Target: a low molecular weight phosphatase family protein from Acidobacteriota.

Target sequence: MVRLTILFVCIGNSCRSPMAEAIARVLGGTMVDARSAGISPLGWVSEQTIDTLEALGYPSAGLSSKGLDEVDLGGVDIVLSLLGDRGLDHVPHSIGGRRDAWVITDPFGEDDEVYREVARELEHRIRALLSEESDLELFST

Starting binder sequence: MTKKELIEEAKKEIKKFQKENPGYSFEEAILRVALEYIDKFALFDKGKKNFDDEEKLRFAKYILYLIKL

Structure prediction before any mutation:
Amino acid sequence: MVRLTILFVCIGNSCRSPMAEAIARVLGGTMVDARSAGISPLGWVSEQTIDTLEALGYPSAGLSSKGLDEVDLGGVDIVLSLLGDRGLDHVPHSIGGRRDAWVITDPFGEDDEVYREVARELEHRIRALLSEESDLELFST
Amino acid sequence: MTKKELIEEAKKEIKKFQKENPGYSFEEAILRVALEYIDKFALFDKGKKNFDDEEKLRFAKYILYLIKL
């Protein structure tokens, strides 16, 4: 049974949020249902996003650039803006769950090193999030 | 030209557009300038070479949010 549904949101759903989705899918395994969307989707996932994920060992199959109206919003436990608090202003409150924000550098138009740095930051933050959630589940039952 | 330099140049053009066209909203000014700069911004995505009209509009709207946020 999937236990935690996380919706990652960035602007284009081309770089940061697909990267977060792919990383969370692996790090969370069966405990996580990771999704992503954009406030203003570009319609494609950046080749540098895919290359970065593959170099770090994260599968990229099934990633797409889509809007909030194009993703399943049912059962979302956490909405995570990768744009800080201002990104949450563009996410409807009708989406359930708690709302959090991280400020993640937009790698679009930057060198591959910036993409790798963003991926590593997302790894760190997602591990911390999942560790906190896992500890609560283990000790609360 | 770096992404930062391009954004700063676009911001200057938005201010100029607003001064010359006071009937336009801030969002309309950004969108108009973003459409003028779309080919320069597109150079920053190594895999994307051609845009149809819908893709151009999506990219201009993305640039609008890139500048606003």

All structures and outcomes here are computational predictions, not laboratory measurements.

## Round 1

Q: Before I order L69Y, at the binder's C-terminus, is it predicted to hurt binding?

A: Yes, predicted binding suffers. L69 rests against target I11 and R86, whereas the tyrosine variant cannot be placed reliably on the target. The larger ring may not fit there. The starting design remains the reference.

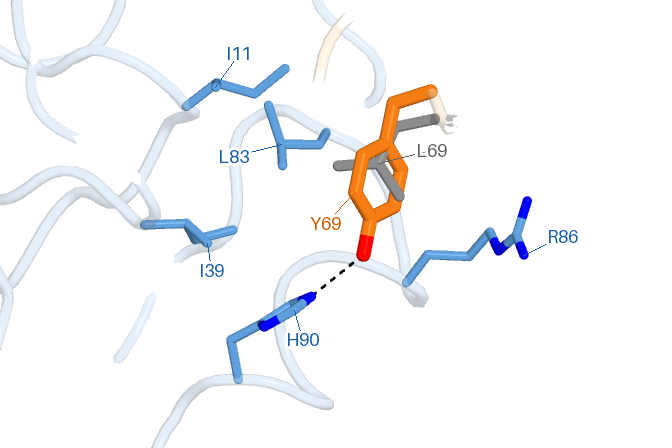
L69Y near target I11, R86 and H90, with the old side chain gray, the new one orange and target residues blue. Only one of the repeated predictions is pictured each time, with dashes for its possible hydrogen bonds; some don't hold up in repeat predictions, and the text doesn't count them.

## Round 2

Q: What's the likely effect of K48Y/Y62W, in a binder loop and helix 3?

A: Likely no real change, so neither is kept. Y48 gives up the lysine's contact with target W44, which binder F59 now touches. W62 still meets target I11, L42 and F108, but loses G12 and the hydrogen bond to D106. Another large aromatic seems tolerable at 62, although the substitutions could offset each other.

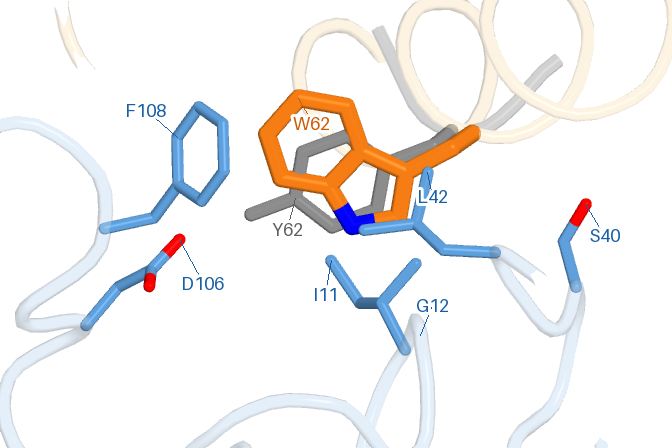
Y62W with target I11, L42, D106 and F108.

## Round 3

Q: Is it true that K3I/K68L, in helices 1 and 3, would leave predicted binding unaffected?

A: No, it would rise, and this pair enters the reference. K3 forms a salt bridge with target E110 and hydrogen bonds to the backbone of D106 and F108. I3 trades these for nonpolar contact with F108 and G109. L68 hydrogen-bonds through its backbone to target R86, where K68 had no stable contact. Binder F44 also reaches target F108, and binder R58 bonds to the target's L42 backbone. This round cannot divide the credit.

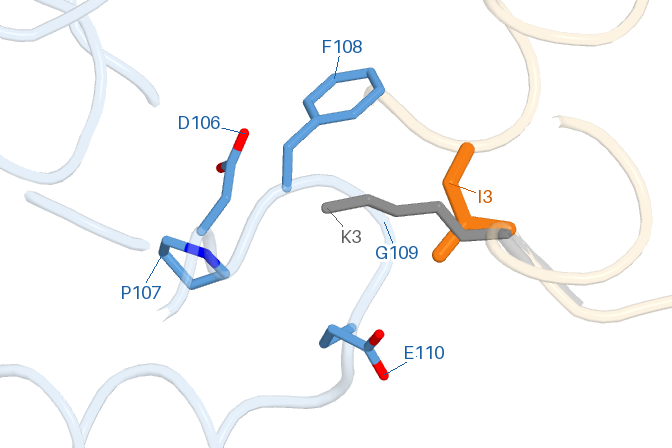
K3I beside target D106, F108, G109 and E110.

## Round 4

Q: How would you describe the predicted impact of I3Q/K48I, in helix 1 and a loop?

A: Negative, most likely, and the reference stands. Q3 replaces the isoleucine's packing against target F108 and G109 with a hydrogen bond to the F108 backbone. I48 keeps target W44 and adds F108. Lost nonpolar contact at position 3 is a plausible cause, but either substitution could be responsible.

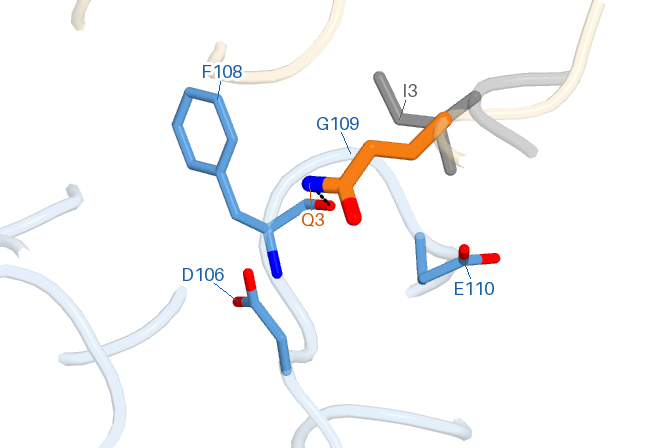
I3Q beside target F108 and G109.

## Round 5

Q: Should I expect Y62H, in helix 3, to hurt binding?

A: Yes, predicted binding weakens, so Y62 stays. Tyrosine spans target I11, G12, L42 and F108, while histidine reaches only I11 and L42. The smaller, more polar ring probably covers this greasy patch less well.

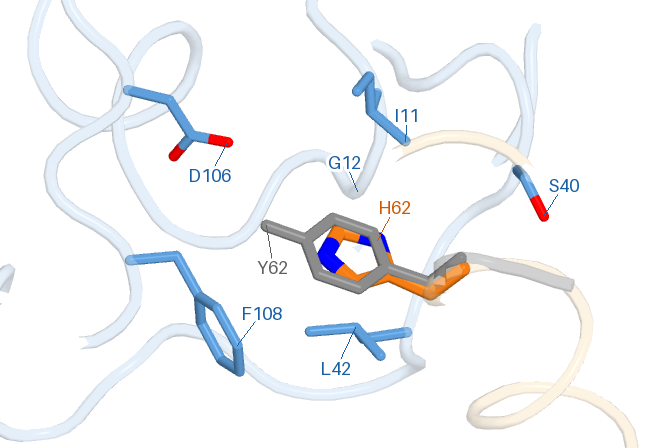
Y62H with target I11, G12, L42 and F108.

## Round 6

Q: What is F41M, in helix 2, likely to do?

A: It likely causes a large loss in binding and is dropped. F41 only grazes target F108, yet the methionine variant has no dependable bound arrangement. So slight a contact does not explain this. The ring may instead support the binder's own fold.

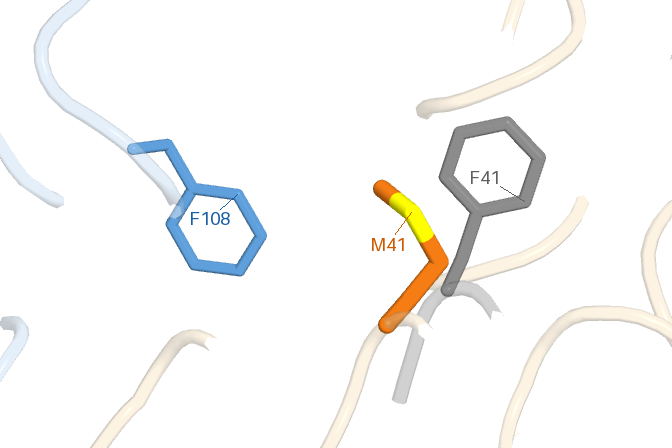
F41M near target F108.

## Round 7

Q: Would I3K, restoring the original helix 1 residue, leave predicted binding unaffected?

A: No, it would drop, so I3 stays. Lysine touches target F108, bonds to the backbone of D106 and F108, and forms a salt bridge with D106, but loses G109. Binder R58 also loses its bond to target L42. With L68 unchanged, this isolates the advantage of isoleucine. The lysine's polar bonds may not repay the cost of removing water from its charge.

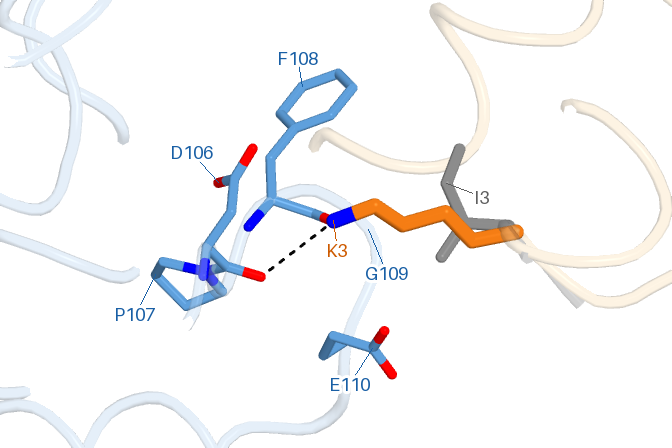
I3K beside target D106, F108 and G109.

## Round 8

Q: How would you rate the predicted impact of the loop substitution D45M?

A: Negligible, most likely, and it is not adopted. D45 touches and hydrogen-bonds to target W44. Methionine loses the bond but lies against both W44 and F108, perhaps a roughly even trade.

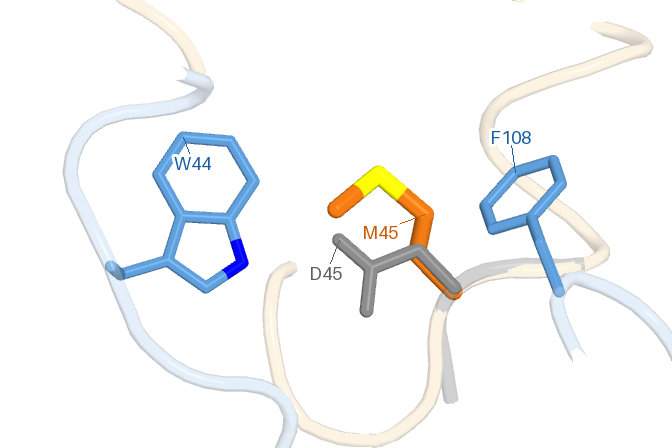
D45M with target W44 and F108.

## Round 9

Q: Before I order F59Y/L66F, both in helix 3, do the predictions say it hurts binding?

A: Yes, predicted binding suffers, and both are dropped. Y59 keeps target L42 and F108 and adds W44. L66 only brushes target I11, D106 and F108, while F66 settles against D106. Binder R58 loses its bond to target L42. The added bulk may crowd the interface, though neither substitution can be blamed alone.

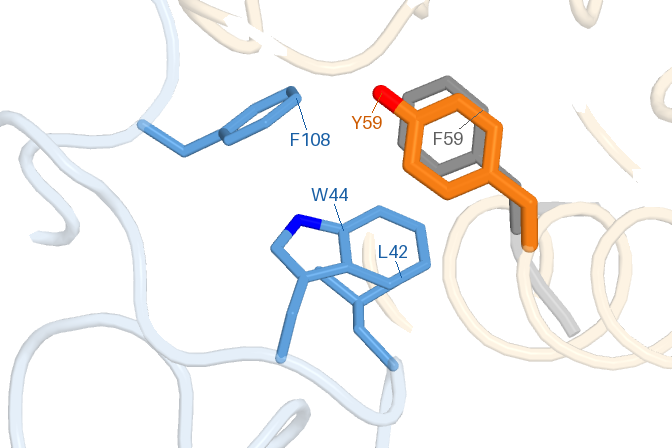
F59Y with target L42, W44 and F108.

## Round 10

Q: What's the likely effect of F59L, in helix 3?

A: Likely a gain in binding, and L59 joins the reference. Leucine meets the same target residues as phenylalanine, L42 and F108. Elsewhere, binder K46 gains a salt bridge with target D111, and binder R58 loses its bond to target L42. The contacts leave the cause uncertain, but a smaller nonpolar side chain may fit more comfortably.

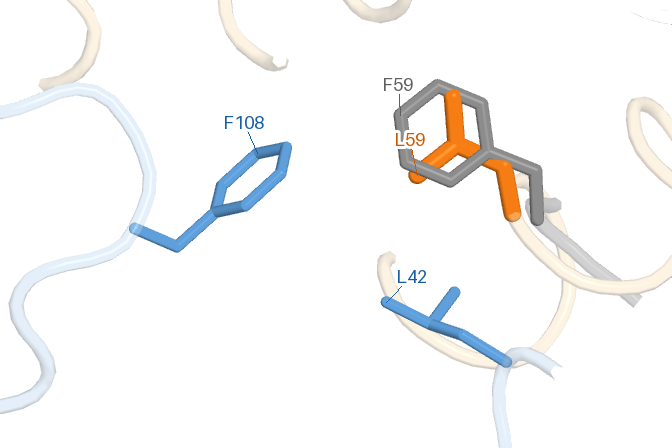
F59L with target L42 and F108.

## Round 11

Q: Is it true that I3N/Y65L, in helices 1 and 3, would make no difference to predicted binding?

A: No, it would fall sharply, and the reference is unchanged. N3 bonds to the backbone of target F108 but gives up the packing against F108 and G109. L65 retains target I11, I39 and S40 but loses the tyrosine's reach to H90. Binder F44 also leaves target F108. The loss fits a nonpolar preference at position 3, although Y65L may contribute.

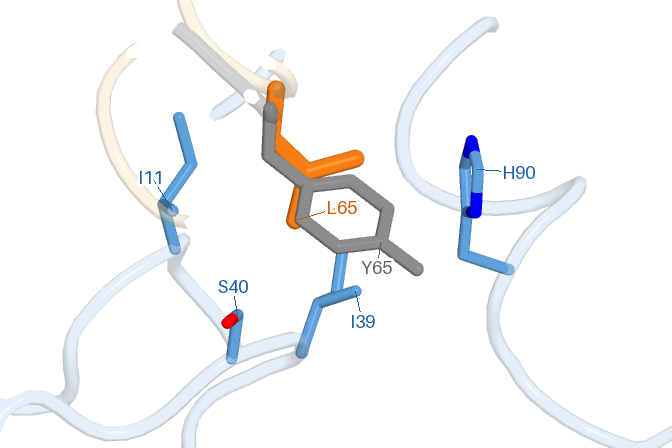
Y65L with target I11, I39, S40 and H90.

## Round 12

Q: How would you describe the predicted impact of Y62E, in helix 3?

A: Strongly negative, most likely, so Y62 is retained. Here tyrosine covers target I11, G12, L42 and F108 and hydrogen-bonds to D106. With glutamate, no convincing complex emerges. A negative charge probably suits neither the nonpolar patch nor the acidic D106.

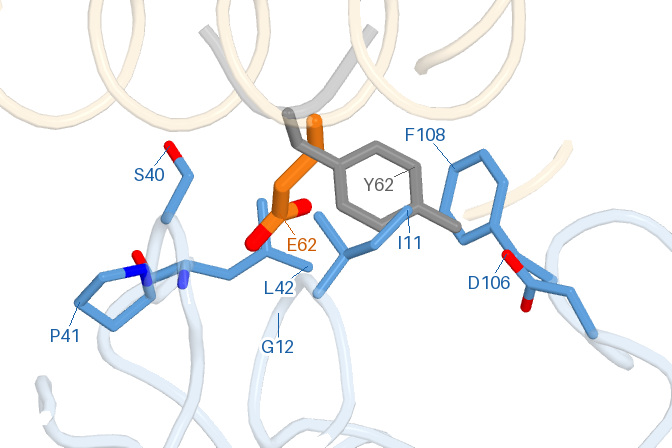
Y62E laid onto the earlier design's pose, with target I11, L42, D106 and F108.

## Round 13

Q: If I order L69N, at the C-terminus, should I expect binding to suffer?

A: Yes, predicted binding suffers badly, so L69 stays. Leucine lies against target R86 and H90 and bonds to R86 through its backbone. Asparagine offers only a hydrogen bond to R86. Binder I3 also loses target G109, and binder L59 loses target L42. Together with L69Y, this suggests that the position needs a medium-sized nonpolar side chain.

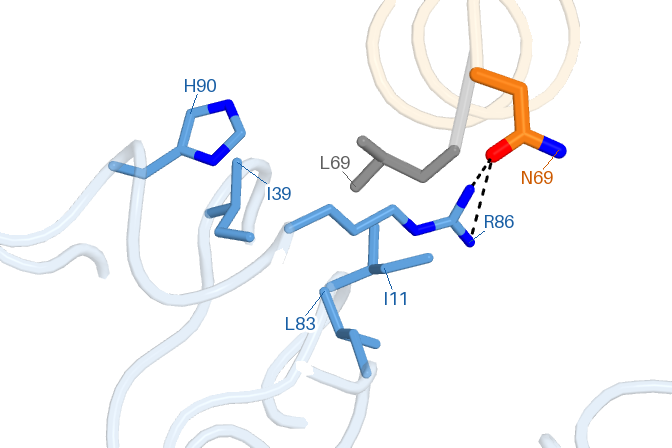
L69N near target I11, R86 and H90.

## Round 14

Q: What's the likely result of K61L, in helix 3?

A: Likely a large loss in binding, so K61 is kept. Both side chains merely skim target S40, so their direct contacts do not explain it. Binder F44, K46 and L59 lose target F108, D111 and L42 respectively, which suggests a wider shift in how the binder sits.

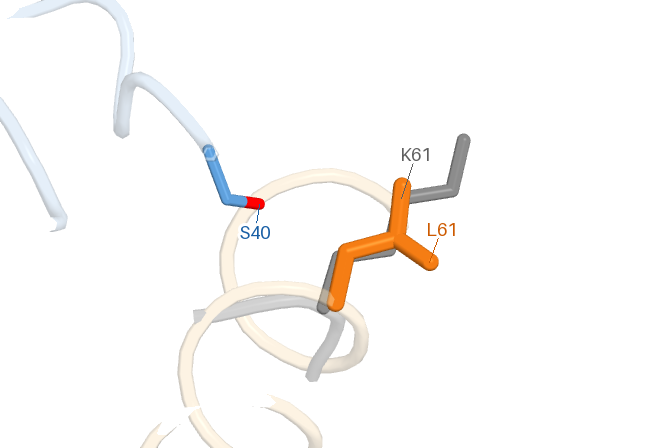
K61L near target S40.

## Round 15

Q: Would the loop substitution F51Y leave predicted binding as it is?

A: No, it would drop steeply, and it is discarded. Either ring contacts target W44. However, binder F44 loses target F108 and G109, and binder I3 loses G109, while binder L66 and L69 gain contacts. The added hydroxyl may be hard to accommodate, tilting the binder.

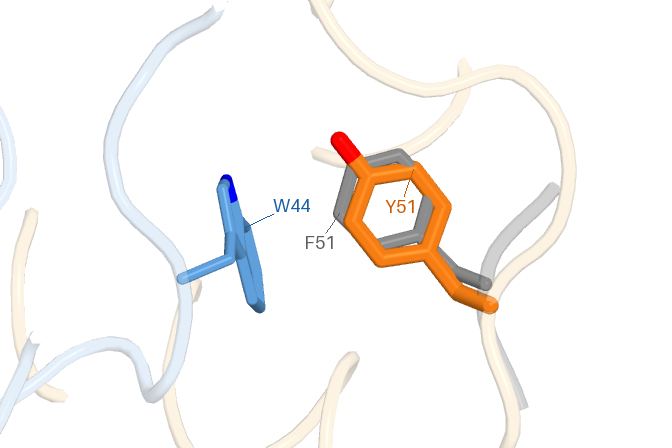
F51Y with target W44.

## Round 16

Q: How would you sum up the predicted impact of F51I, in the same loop?

A: Negligible, most likely, so F51 remains. Isoleucine makes only glancing contact with target W44, and binder F44 and K46 lose target F108 and D111. Close contact from position 51 thus seems dispensable. Given F51Y, staying nonpolar may matter more than having a ring.

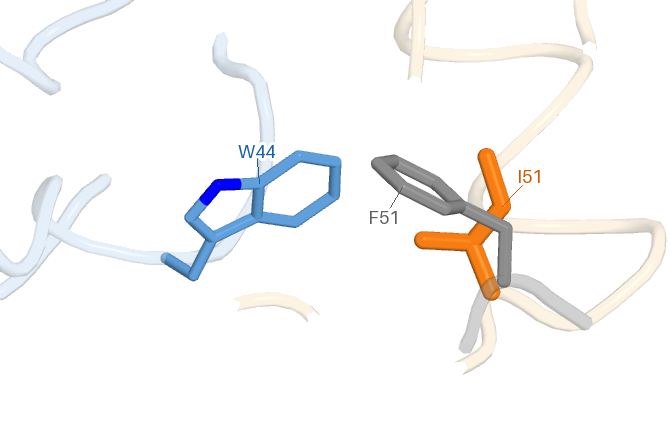
F51I with target W44.

## Round 17

Q: Before E55S, in helix 3, goes on the order sheet, is it predicted to hurt binding?

A: No, it is predicted to be essentially neutral, and it is not carried forward. Both glutamate and serine touch target W44, and binder R58 gains a bond to the backbone of target P41. The glutamate's charge and length appear to contribute little.

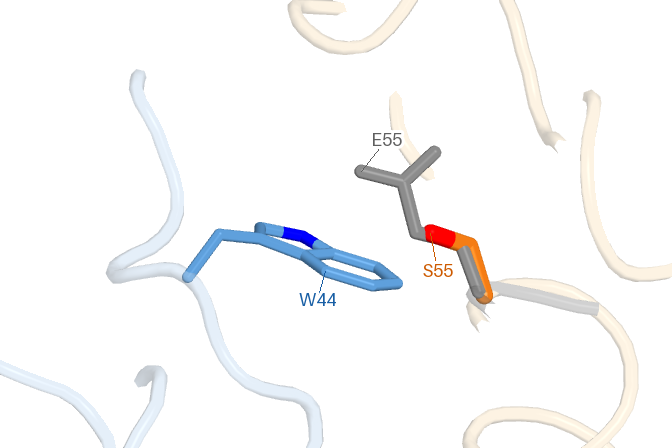
E55S with target W44.

## Round 18

Q: What's the likely effect of the loop substitution D45T?

A: Likely a gain in binding, and T45 enters the reference. Aspartate hydrogen-bonds to target W44 and touches F108, whereas threonine loses the bond and nestles against both rings. Binder I3 gains target E110, while binder K46 and E55 lose target D111 and W44. Methionine reached the same rings without benefit in an earlier reference, so threonine's compact, branched shape may matter as well as the removal of charge.

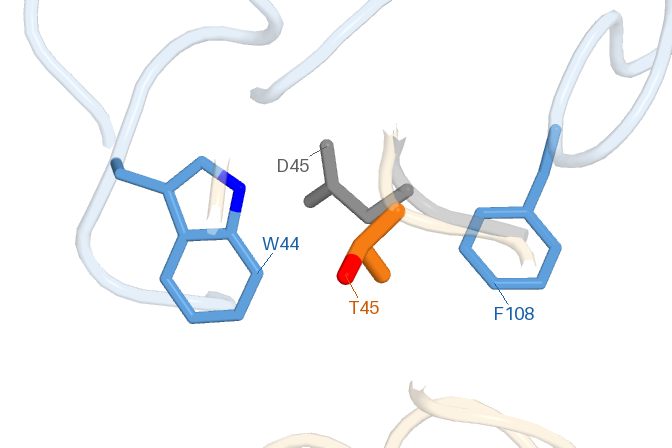
D45T with target W44 and F108.

## What this target wants

The best design carries K3I/D45T/F59L/K68L. It has a confidently modelled interface and is predicted to bind far better than the starting design.

Final binder sequence: MTIKELIEEAKKEIKKFQKENPGYSFEEAILRVALEYIDKFALFTKGKKNFDDEEKLRLAKYILYLILL

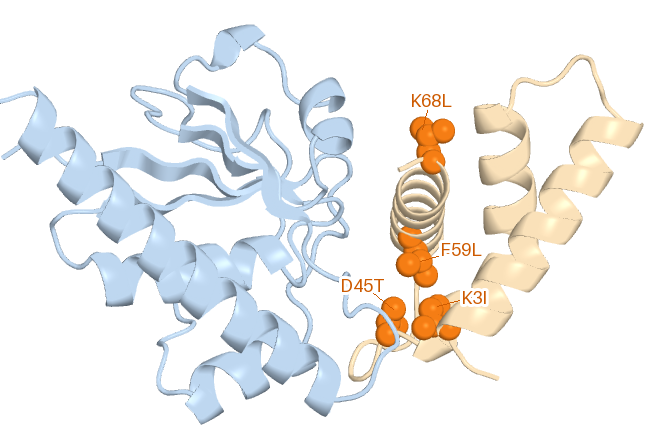
The whole final complex, with the target pale blue, the binder pale orange and side chains that differ from the start as orange spheres.

The predictions favor well-fitted nonpolar contact with the target's loops, especially around F108, L42, W44 and I11. Target F108 is met by binder I3, F44, T45, L59 and Y62. Isoleucine is preferred to lysine at position 3, compact threonine to aspartate at 45, and leucine to phenylalanine at 59. Position 62 favors a large aromatic, with tyrosine also able to bond to target D106.

At the binder's C-terminal end, Y65 covers target I11, I39, S40 and H90, while L68 and L69 bond through their backbones to target R86. Leucine is the favored side chain at 69, though the separate value of Y65 and L68 is untested. Beside target W44, binder position 51 accepts phenylalanine or isoleucine, and 55 accepts glutamate or serine.

The predictions argue against long or polar replacements for I3, histidine or glutamate at 62, tyrosine or asparagine at 69, and tyrosine at 51. They also favor keeping binder F41 and K61, whose replacement is costly despite their slight contact with the target.